# Mutating a minibinder against a DUF305 protein

The target is a DUF305 domain-containing protein from Pseudomonadota.

Target sequence: MLVRTLTFAAALACAAPALAAEHDHGTMQGPSFELPAACKAASAGKEGSMKDKQGHMSMAMQGMPGRATEAQKGLQHAMMQMNAPMMQGMMASDADVAWICAMIPHHQGAVAMAQVGLKNGDDAEAKKIAEKTVREQEKSIAELKSWLERHDTKASGGKR

Starting binder sequence: QTVREEFDEFLREVDALDSPEDRARLAIDYYQYMMDNYGDILFSDDEEEQEIAGLTMQALQTMNGIMMQYFNQ

The two are predicted to dock like this:
């Protein structure tokens, strides 16, 4: 299945049921990577922000205009930290090992991003979500590592 | 400058490798080394650190491009 035909399959999913019945038999849809509209609005340029945003914005609290905030820097740093170990994990020849090895640093990146929220955010509900995120990701990391330990032969490239 | 020397060494080593896989593995190792040693200063406002950070970012971008060669084959 060509990745570029997924848009075509999505259009057929929005069409009448008759089209969905014929075109869904061989097509598997992956997850959507859509950014929610509220997030697009909040991250838009100055013009977009002014239309929908009346929130508190203090240059003194976040530094000079046009410079990344500490939270923004922390989030980008987390992405950069997980990059090499994810790429290395993906190079495993066994498909189970490859996706599991890539997911460990990916989840570690999610933990690092949640910790940015705990350090830099000020909303109590958002901090509770971040704390829950850390706990759930760490549990998943432990499960992934446990699988690797139990399947040592696959993780070592099939040689013992 | 230490980062320049390390980046030049990486470029010499990667040029000596023929396979995209070997080149990617070397680039991964150097990328991780750069993050371990210089990651904390990448977004520094300190003017002295900004020159080192800029060169480090250039090296990381080059190493990432080499990593991707393995997946583009």
């Amino acid at each position: 299945m060509l990745v570029r035909t997924l848009t075509f399959a999505a259009a057929l999913a929005c069409a009448a049921p008759a089209l969905a019945a014929e075109h869904d038999h061989g097509t598997m849809q992956g997850p959507s990577f859509e950014l929610p509209a509220a997030c697009k609005a909040a991250s838009a340029g100055k013009e977009g922000s002014m239309k929908d945003k009346q929130g508190h914005m203090s240059m003194a609290m976040q530094g000079m205009p046009g410079r990344a905030t500490e939270a923004q820097k922390g989030l980008q740093h987390a992405m950069m930290q997980m990059n090499a170990p994810m790429m290395q994990g993906m190079m495993a020849s066994d498909a189970d090992v490859a996706w599991i090895c890539a997911m460990i640093p990916h989840h570690q990146g999610a933990v690092a991003m949640a910790q940015v929220g705990l350090k830099n955010g000020d909303d109590a509900e958002a901090k509770k979500i971040a704390e829950k995120t850390v706990r759930e990701q760490e549990k998943s990391i432990a499960e992934l590592k446990s699988w690797l330990e139990r399947h040592d032969t696959k993780a070592s490239g099939g040689k013992r | 400058q230490t980062v320049r020397e390390e980046f030049d060494e990486f470029l010499r080593e990667v040029d000596a490798l023929d396979s995209p896989e070997d080149r990617a593995r070397l680039a991964i190792d150097y990328y991780q080394y750069m993050m371990d040693n210089y990651g904390d200063i990448l977004f520094s406002d300190d003017e002295e650190e900004q020159e080192i950070a800029g060169l480090t970012m250039q090296a990381l971008q080059t190493m990432n491009g080499i990593m991707m060669q393995y997946f583009n084959q």

Every structure and effect described here rests on a computer model's assessment of the interface, not on measurement.

Design 1 makes two binder mutations, A24V and M57S. A24 grazes target M91, while M57 rests against target M80. Predicted binding is essentially unchanged, so the starting design remains the current lead. In a shifted pose, V24 sits against target M91 and S57 loses steady contact, so a gain and a loss may cancel.

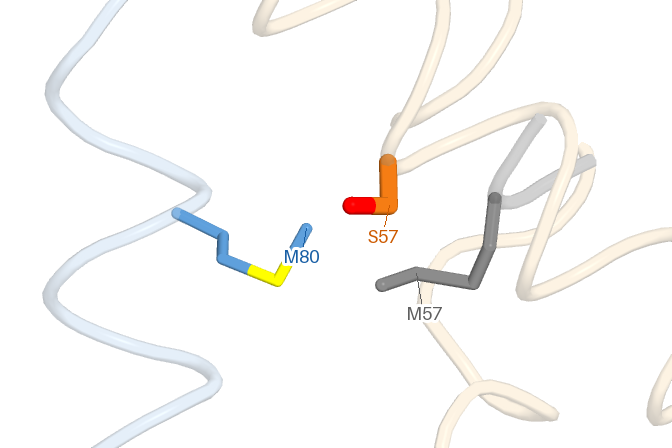
M57S near target M80, with the old side chain gray, the new one orange and target residues blue. The close-ups each come from a single predicted structure, whose polar contacts are dashed; the text follows the consensus of the predictions, so the two can differ.

Design 2 tries I28Q in helix 2, where the isoleucine nestles among target A84, M87 and Q88. The mutation is predicted to destabilize the complex. The model cannot place this binder reliably, perhaps because a polar amide suits this largely hydrophobic patch poorly.

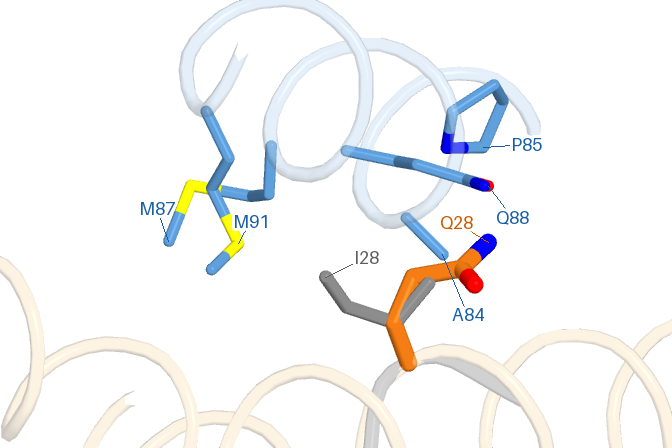
I28Q, overlaid on the earlier pose, with target A84, M87 and Q88.

Design 3 makes F43M in a binder loop. F43 touches target K73, Q76, H77 and M80, with a backbone hydrogen bond to K73. This design is less likely to bind, by the model. No dependable pose emerges; a flexible methionine may be a poor substitute for the flat ring.

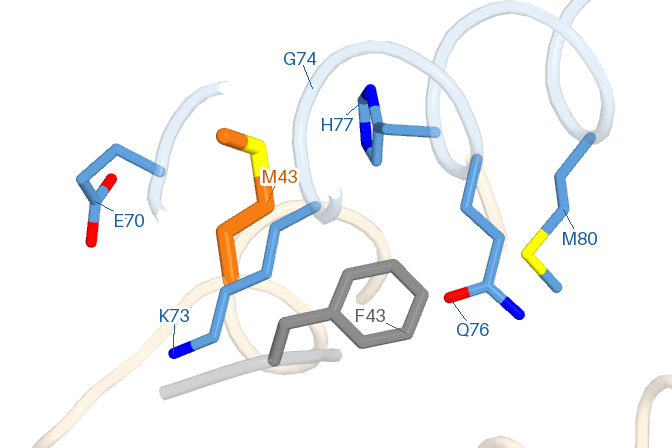
F43M beside target K73, Q76, H77 and M80.

Design 4 pairs Y31L with L42R. Y31 lies against target N83 and A84 and hydrogen-bonds to N83, while L42 meets target M80. The result is a predicted loss. The binder's placement becomes uncertain, and either removing the phenol or bringing a charge next to methionine could be responsible.

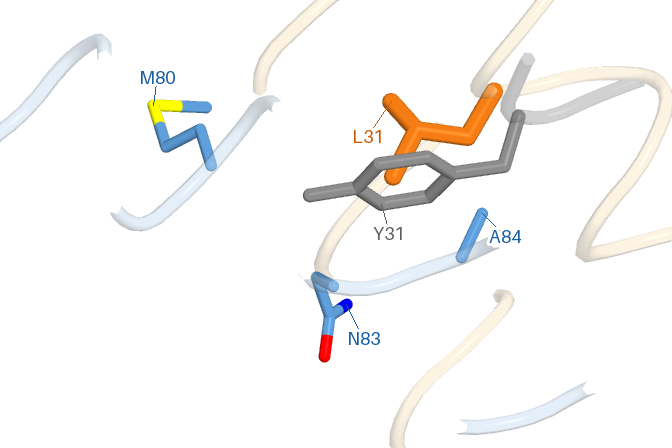
Y31L, overlaid on the earlier pose, with target M80, N83 and A84.

Design 5 tests F43V, replacing the ring that spans target K73, Q76, H77 and M80. Valine is computed to be unfavorable. The model settles on no clear pose, and the short, branched side chain probably cannot cover the same surface.

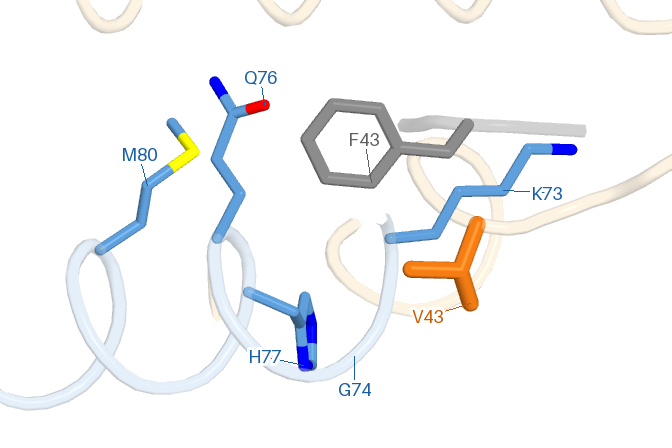
F43V beside target K73, Q76, H77 and M80.

Design 6 introduces M57Y in helix 3, where the methionine leans on target M80. It is predicted to stabilize the complex greatly, and this design becomes the current lead. Y57 touches both M61 and M80 of the target. The pose shifts: binder Y31 hydrogen-bonds to the backbone of target M80, and binder Q32 and L60 reach target A84 and N83, respectively, though F43 gives up some contact. The benefit may come from this reseating as much as from the larger ring.

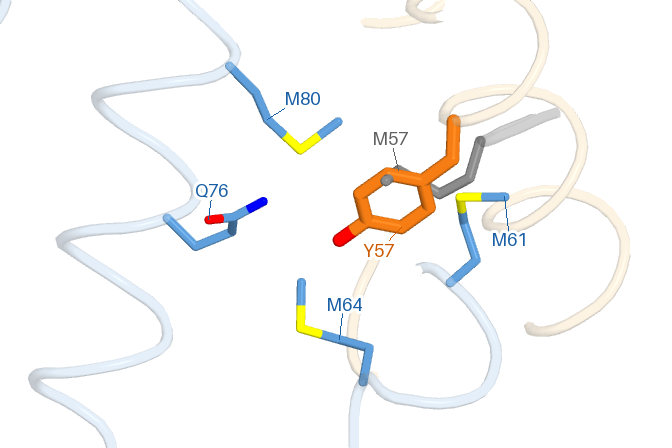
M57Y near target M61 and M80, with the old binder overlaid on the new pose.

Design 7 combines A24L and F43H. A24 now rests on target M91, and F43 on target K73 and Q76. Together the mutations are predicted to be damaging. Both new residues keep those partners, but the pose moves and binder M67 loses target M91. Leucine's bulk or histidine's polarity could be the cause.

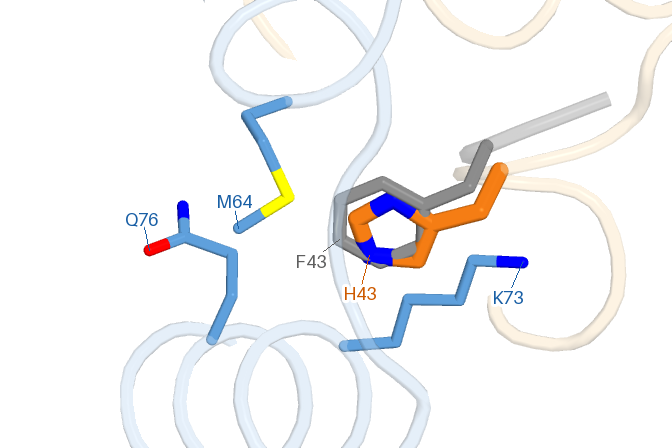
F43H with target M64, K73 and Q76.

Design 8 makes Y31E, replacing a tyrosine that touches target A84 and hydrogen-bonds to the backbone of target M80. A large predicted loss follows, with no reliable pose. Glutamate lacks the ring and, when charged, cannot donate a side-chain hydrogen bond, which likely makes it a poor match here.

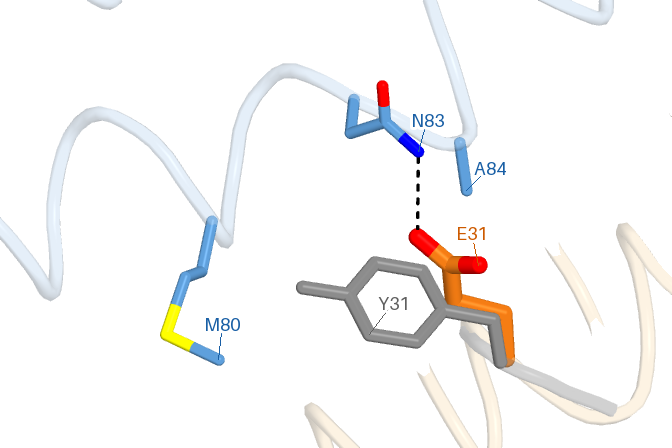
Y31E facing target M80, N83 and A84.

Design 9 joins the reversion Y57M to Q73N at the binder's end. Y57 contacts target M61 and M80, whereas Q73 has no steady partner. The pair is computed to be unfavorable. M57 reaches only target M80, and the backbone hydrogen bond between binder G39 and target H77 disappears. Since N73 also makes no steady contact, losing the tyrosine is the likelier cause.

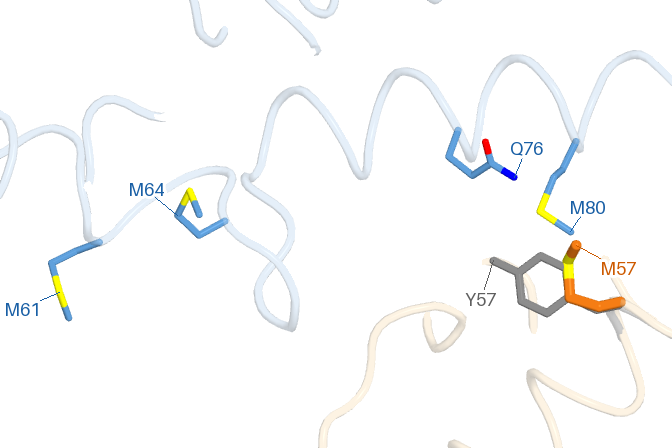
Y57M near target M61 and M80.

Design 10 carries R25H and L60I. R25 lies along target M91, and L60 against target N83. By the model, this binder is far less likely to bind. Both replacements keep their partners, and binder Y31 adds packing against target M80, so the contacts do not explain the drop.

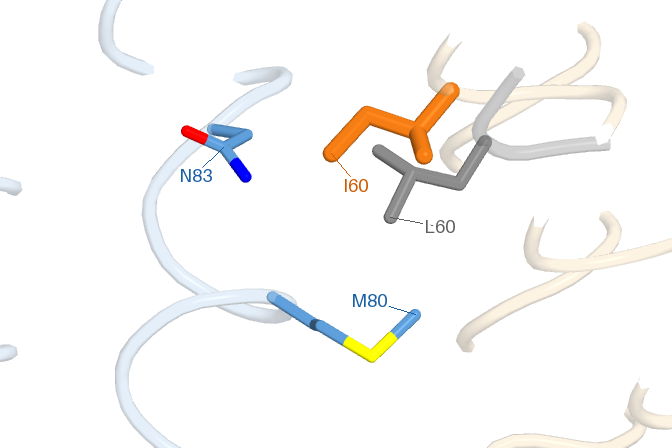
L60I beside target M80 and N83.

Design 11 tries N64F in helix 3, where the asparagine only brushes target M87. The mutation is predicted to destabilize the complex. F64 settles against target N83, as does binder Y31, while binder A24, Q32 and L60 lose their contacts with target M91, A84 and N83, respectively. In this sequence, the ring may compete with L60 for space.

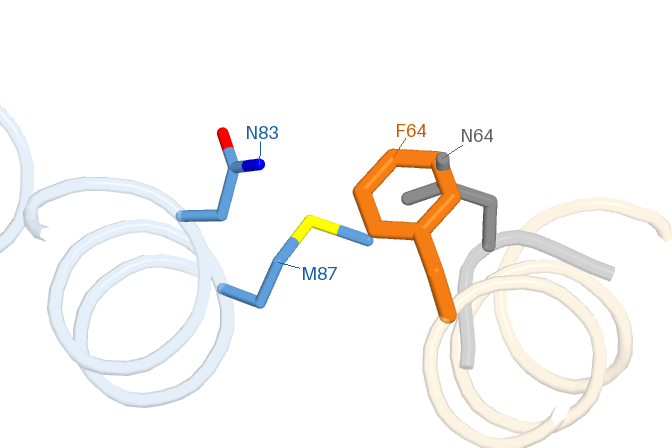
N64F with target N83 and M87.

Design 12 combines N64F with I41L. In the current lead, N64 skims target M87 and I41 has no steady target contact. The combination is predicted to be advantageous, and both mutations are carried forward. F64 now lies against target M87, while L41 stays off the interface. Only I41L separates this from design 11, so it may help indirectly, perhaps by adjusting how the binder's helices fit together.

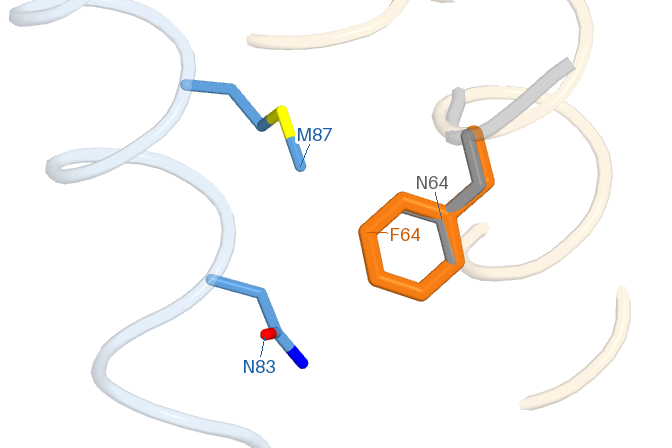
N64F, made alongside I41L, with target N83 and M87.

Design 13 changes two neighbors, with M63R and F64L. M63 touches target N83, A84 and M87, and F64 shares M87. This pair is predicted to be severely damaging. The model finds no trustworthy pose. Burying a charge is a plausible cause, though the lost ring may also matter.

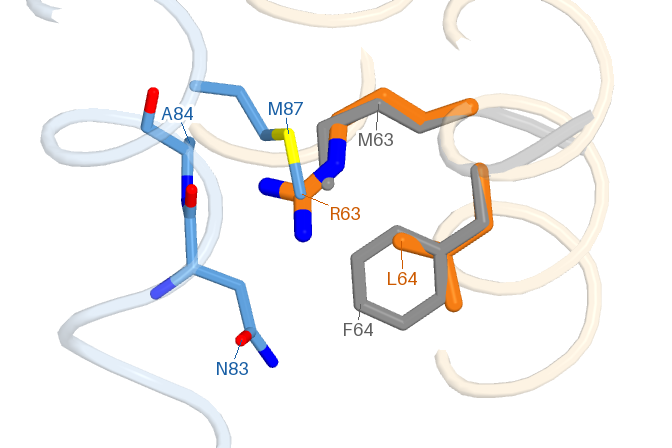
M63R and F64L, overlaid on the earlier pose, with target N83, A84 and M87.

Design 14 makes I28M and F43Y. I28 sits among target A84, M87 and Q88, and F43 against target K73 and Q76. The outcome is a steep predicted loss. M28 trades target A84 for M91, and Y43 trades target Q76 for H77, hydrogen-bonding to its backbone. Binder A24 and Q32 also lose contacts, suggesting that the new bond cannot offset disturbed packing along helix 2.

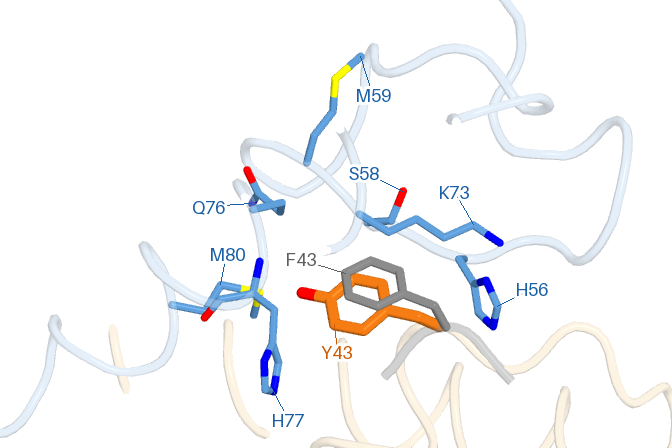
F43Y near target K73, Q76 and H77.

Design 15 pairs L42M with Y70H. L42 meets target M80, and Y70 meets target M91. The changes are computed to be highly unfavorable. Both contacts survive, and binder F43 even reaches target A68, leaving no clear structural explanation.

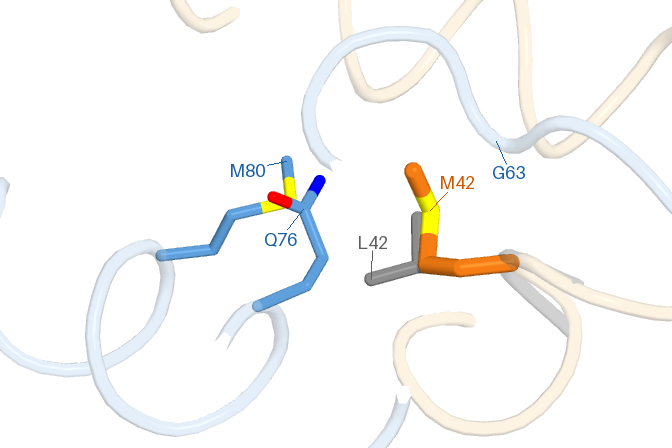
L42M near target Q76 and M80, with the old binder overlaid on the new pose.

Design 16 tests E47P with Y57M. E47 has no steady partner, and in the current lead Y57 only grazes target Q62 and G63. Binding is less likely, by the model. P47 stays off the interface, while M57 touches target A60, M61, Q62 and M80. Broader contact evidently need not help; the cost may lie in losing tyrosine, as in design 9, or in proline's constraint on the backbone.

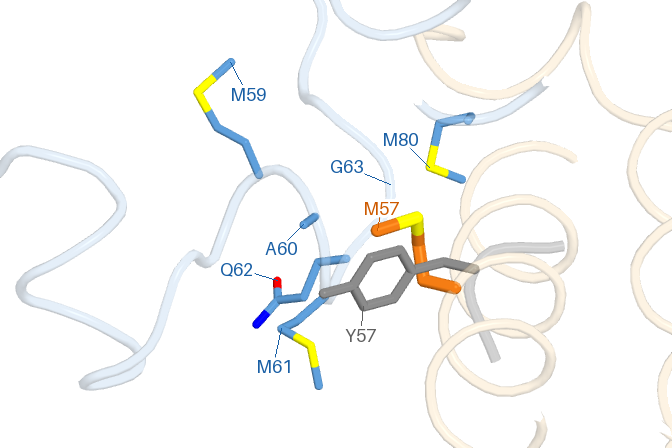
Y57M among target A60, M61, Q62 and M80.

Design 17 introduces R25Q and Y70F, replacing two residues that both lean on target M91. The result is a predicted gain, making this the current lead. Q25 hydrogen-bonds to target Q88, and F70 stays on M91. As the pose shifts, binder I28 gains target M91 and binder Q69 reaches target L12. The new hydrogen bond, a less polar ring beside methionine, or both may account for the gain.

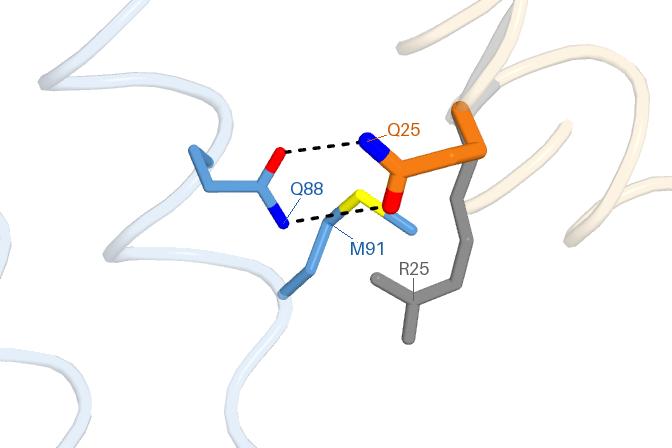
R25Q near target Q88 and M91, with the old binder overlaid on the new pose.

Design 18 combines F43L with the reversion F70Y. F43 rests on target K73 and Q76, and F70 on target M91. The pair is predicted to destabilize the complex sharply. L43 touches target K73 and H77, and Y70 keeps M91, but the pose shifts and the contacts just gained by binder I28 and Q69 vanish. Either mutation could have unseated them.

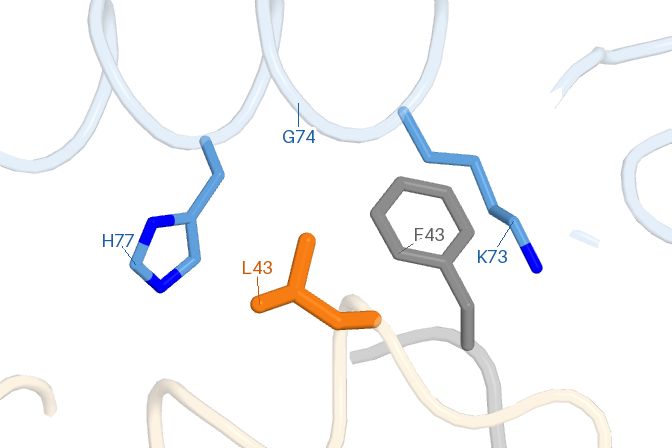
F43L near target K73, G74 and H77, with the old binder overlaid on the new pose.

The best overall is design 17, which carries R25Q, I41L, M57Y, N64F and Y70F. It has a confidently modelled interface and is predicted to be far more likely to bind than the starting design.

Final binder sequence: QTVREEFDEFLREVDALDSPEDRAQLAIDYYQYMMDNYGDLLFSDDEEEQEIAGLTYQALQTMFGIMMQFFNQ

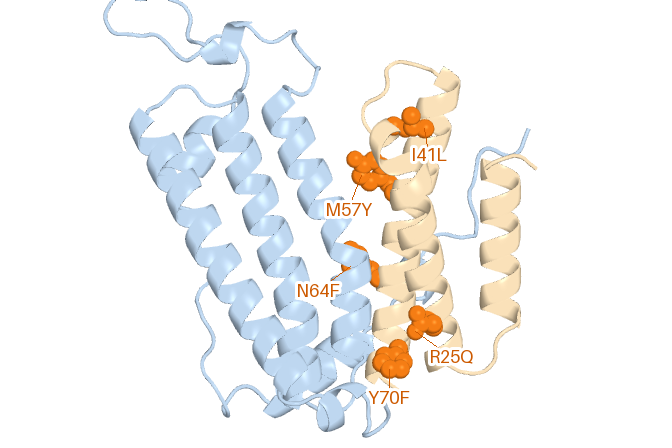
The final complex, with the target pale blue, the binder pale orange and the mutated side chains as orange spheres.

The predictions favor a binder that covers the target's helical methionines, M80, M87, M90 and M91, with hydrophobic and aromatic side chains. Around target M80, that means binder Y57 and Y31, the latter adding a hydrogen bond to the target backbone, supported by M35, L42 and L60. Binder I28, M63, F64 and M67 cover target M87, while F70 and F71 meet target M91 and M90. At the edges, the model favors phenylalanine at binder position 43, against target K73 and Q76, and glutamine at position 25, reaching target Q88. Some of these preferences are conditional: Q25 and F70 arrive together, and F64 is favored only alongside L41.

The predictions argue against a polar amide at binder position 28, a negative charge at 31, and replacing F43. Designs with arginine at 42 or 63 also fare poorly, though each carries a second mutation. Even conservative swaps that keep their partners can bring large predicted losses, so an intact or added contact is not enough reason to keep a mutation.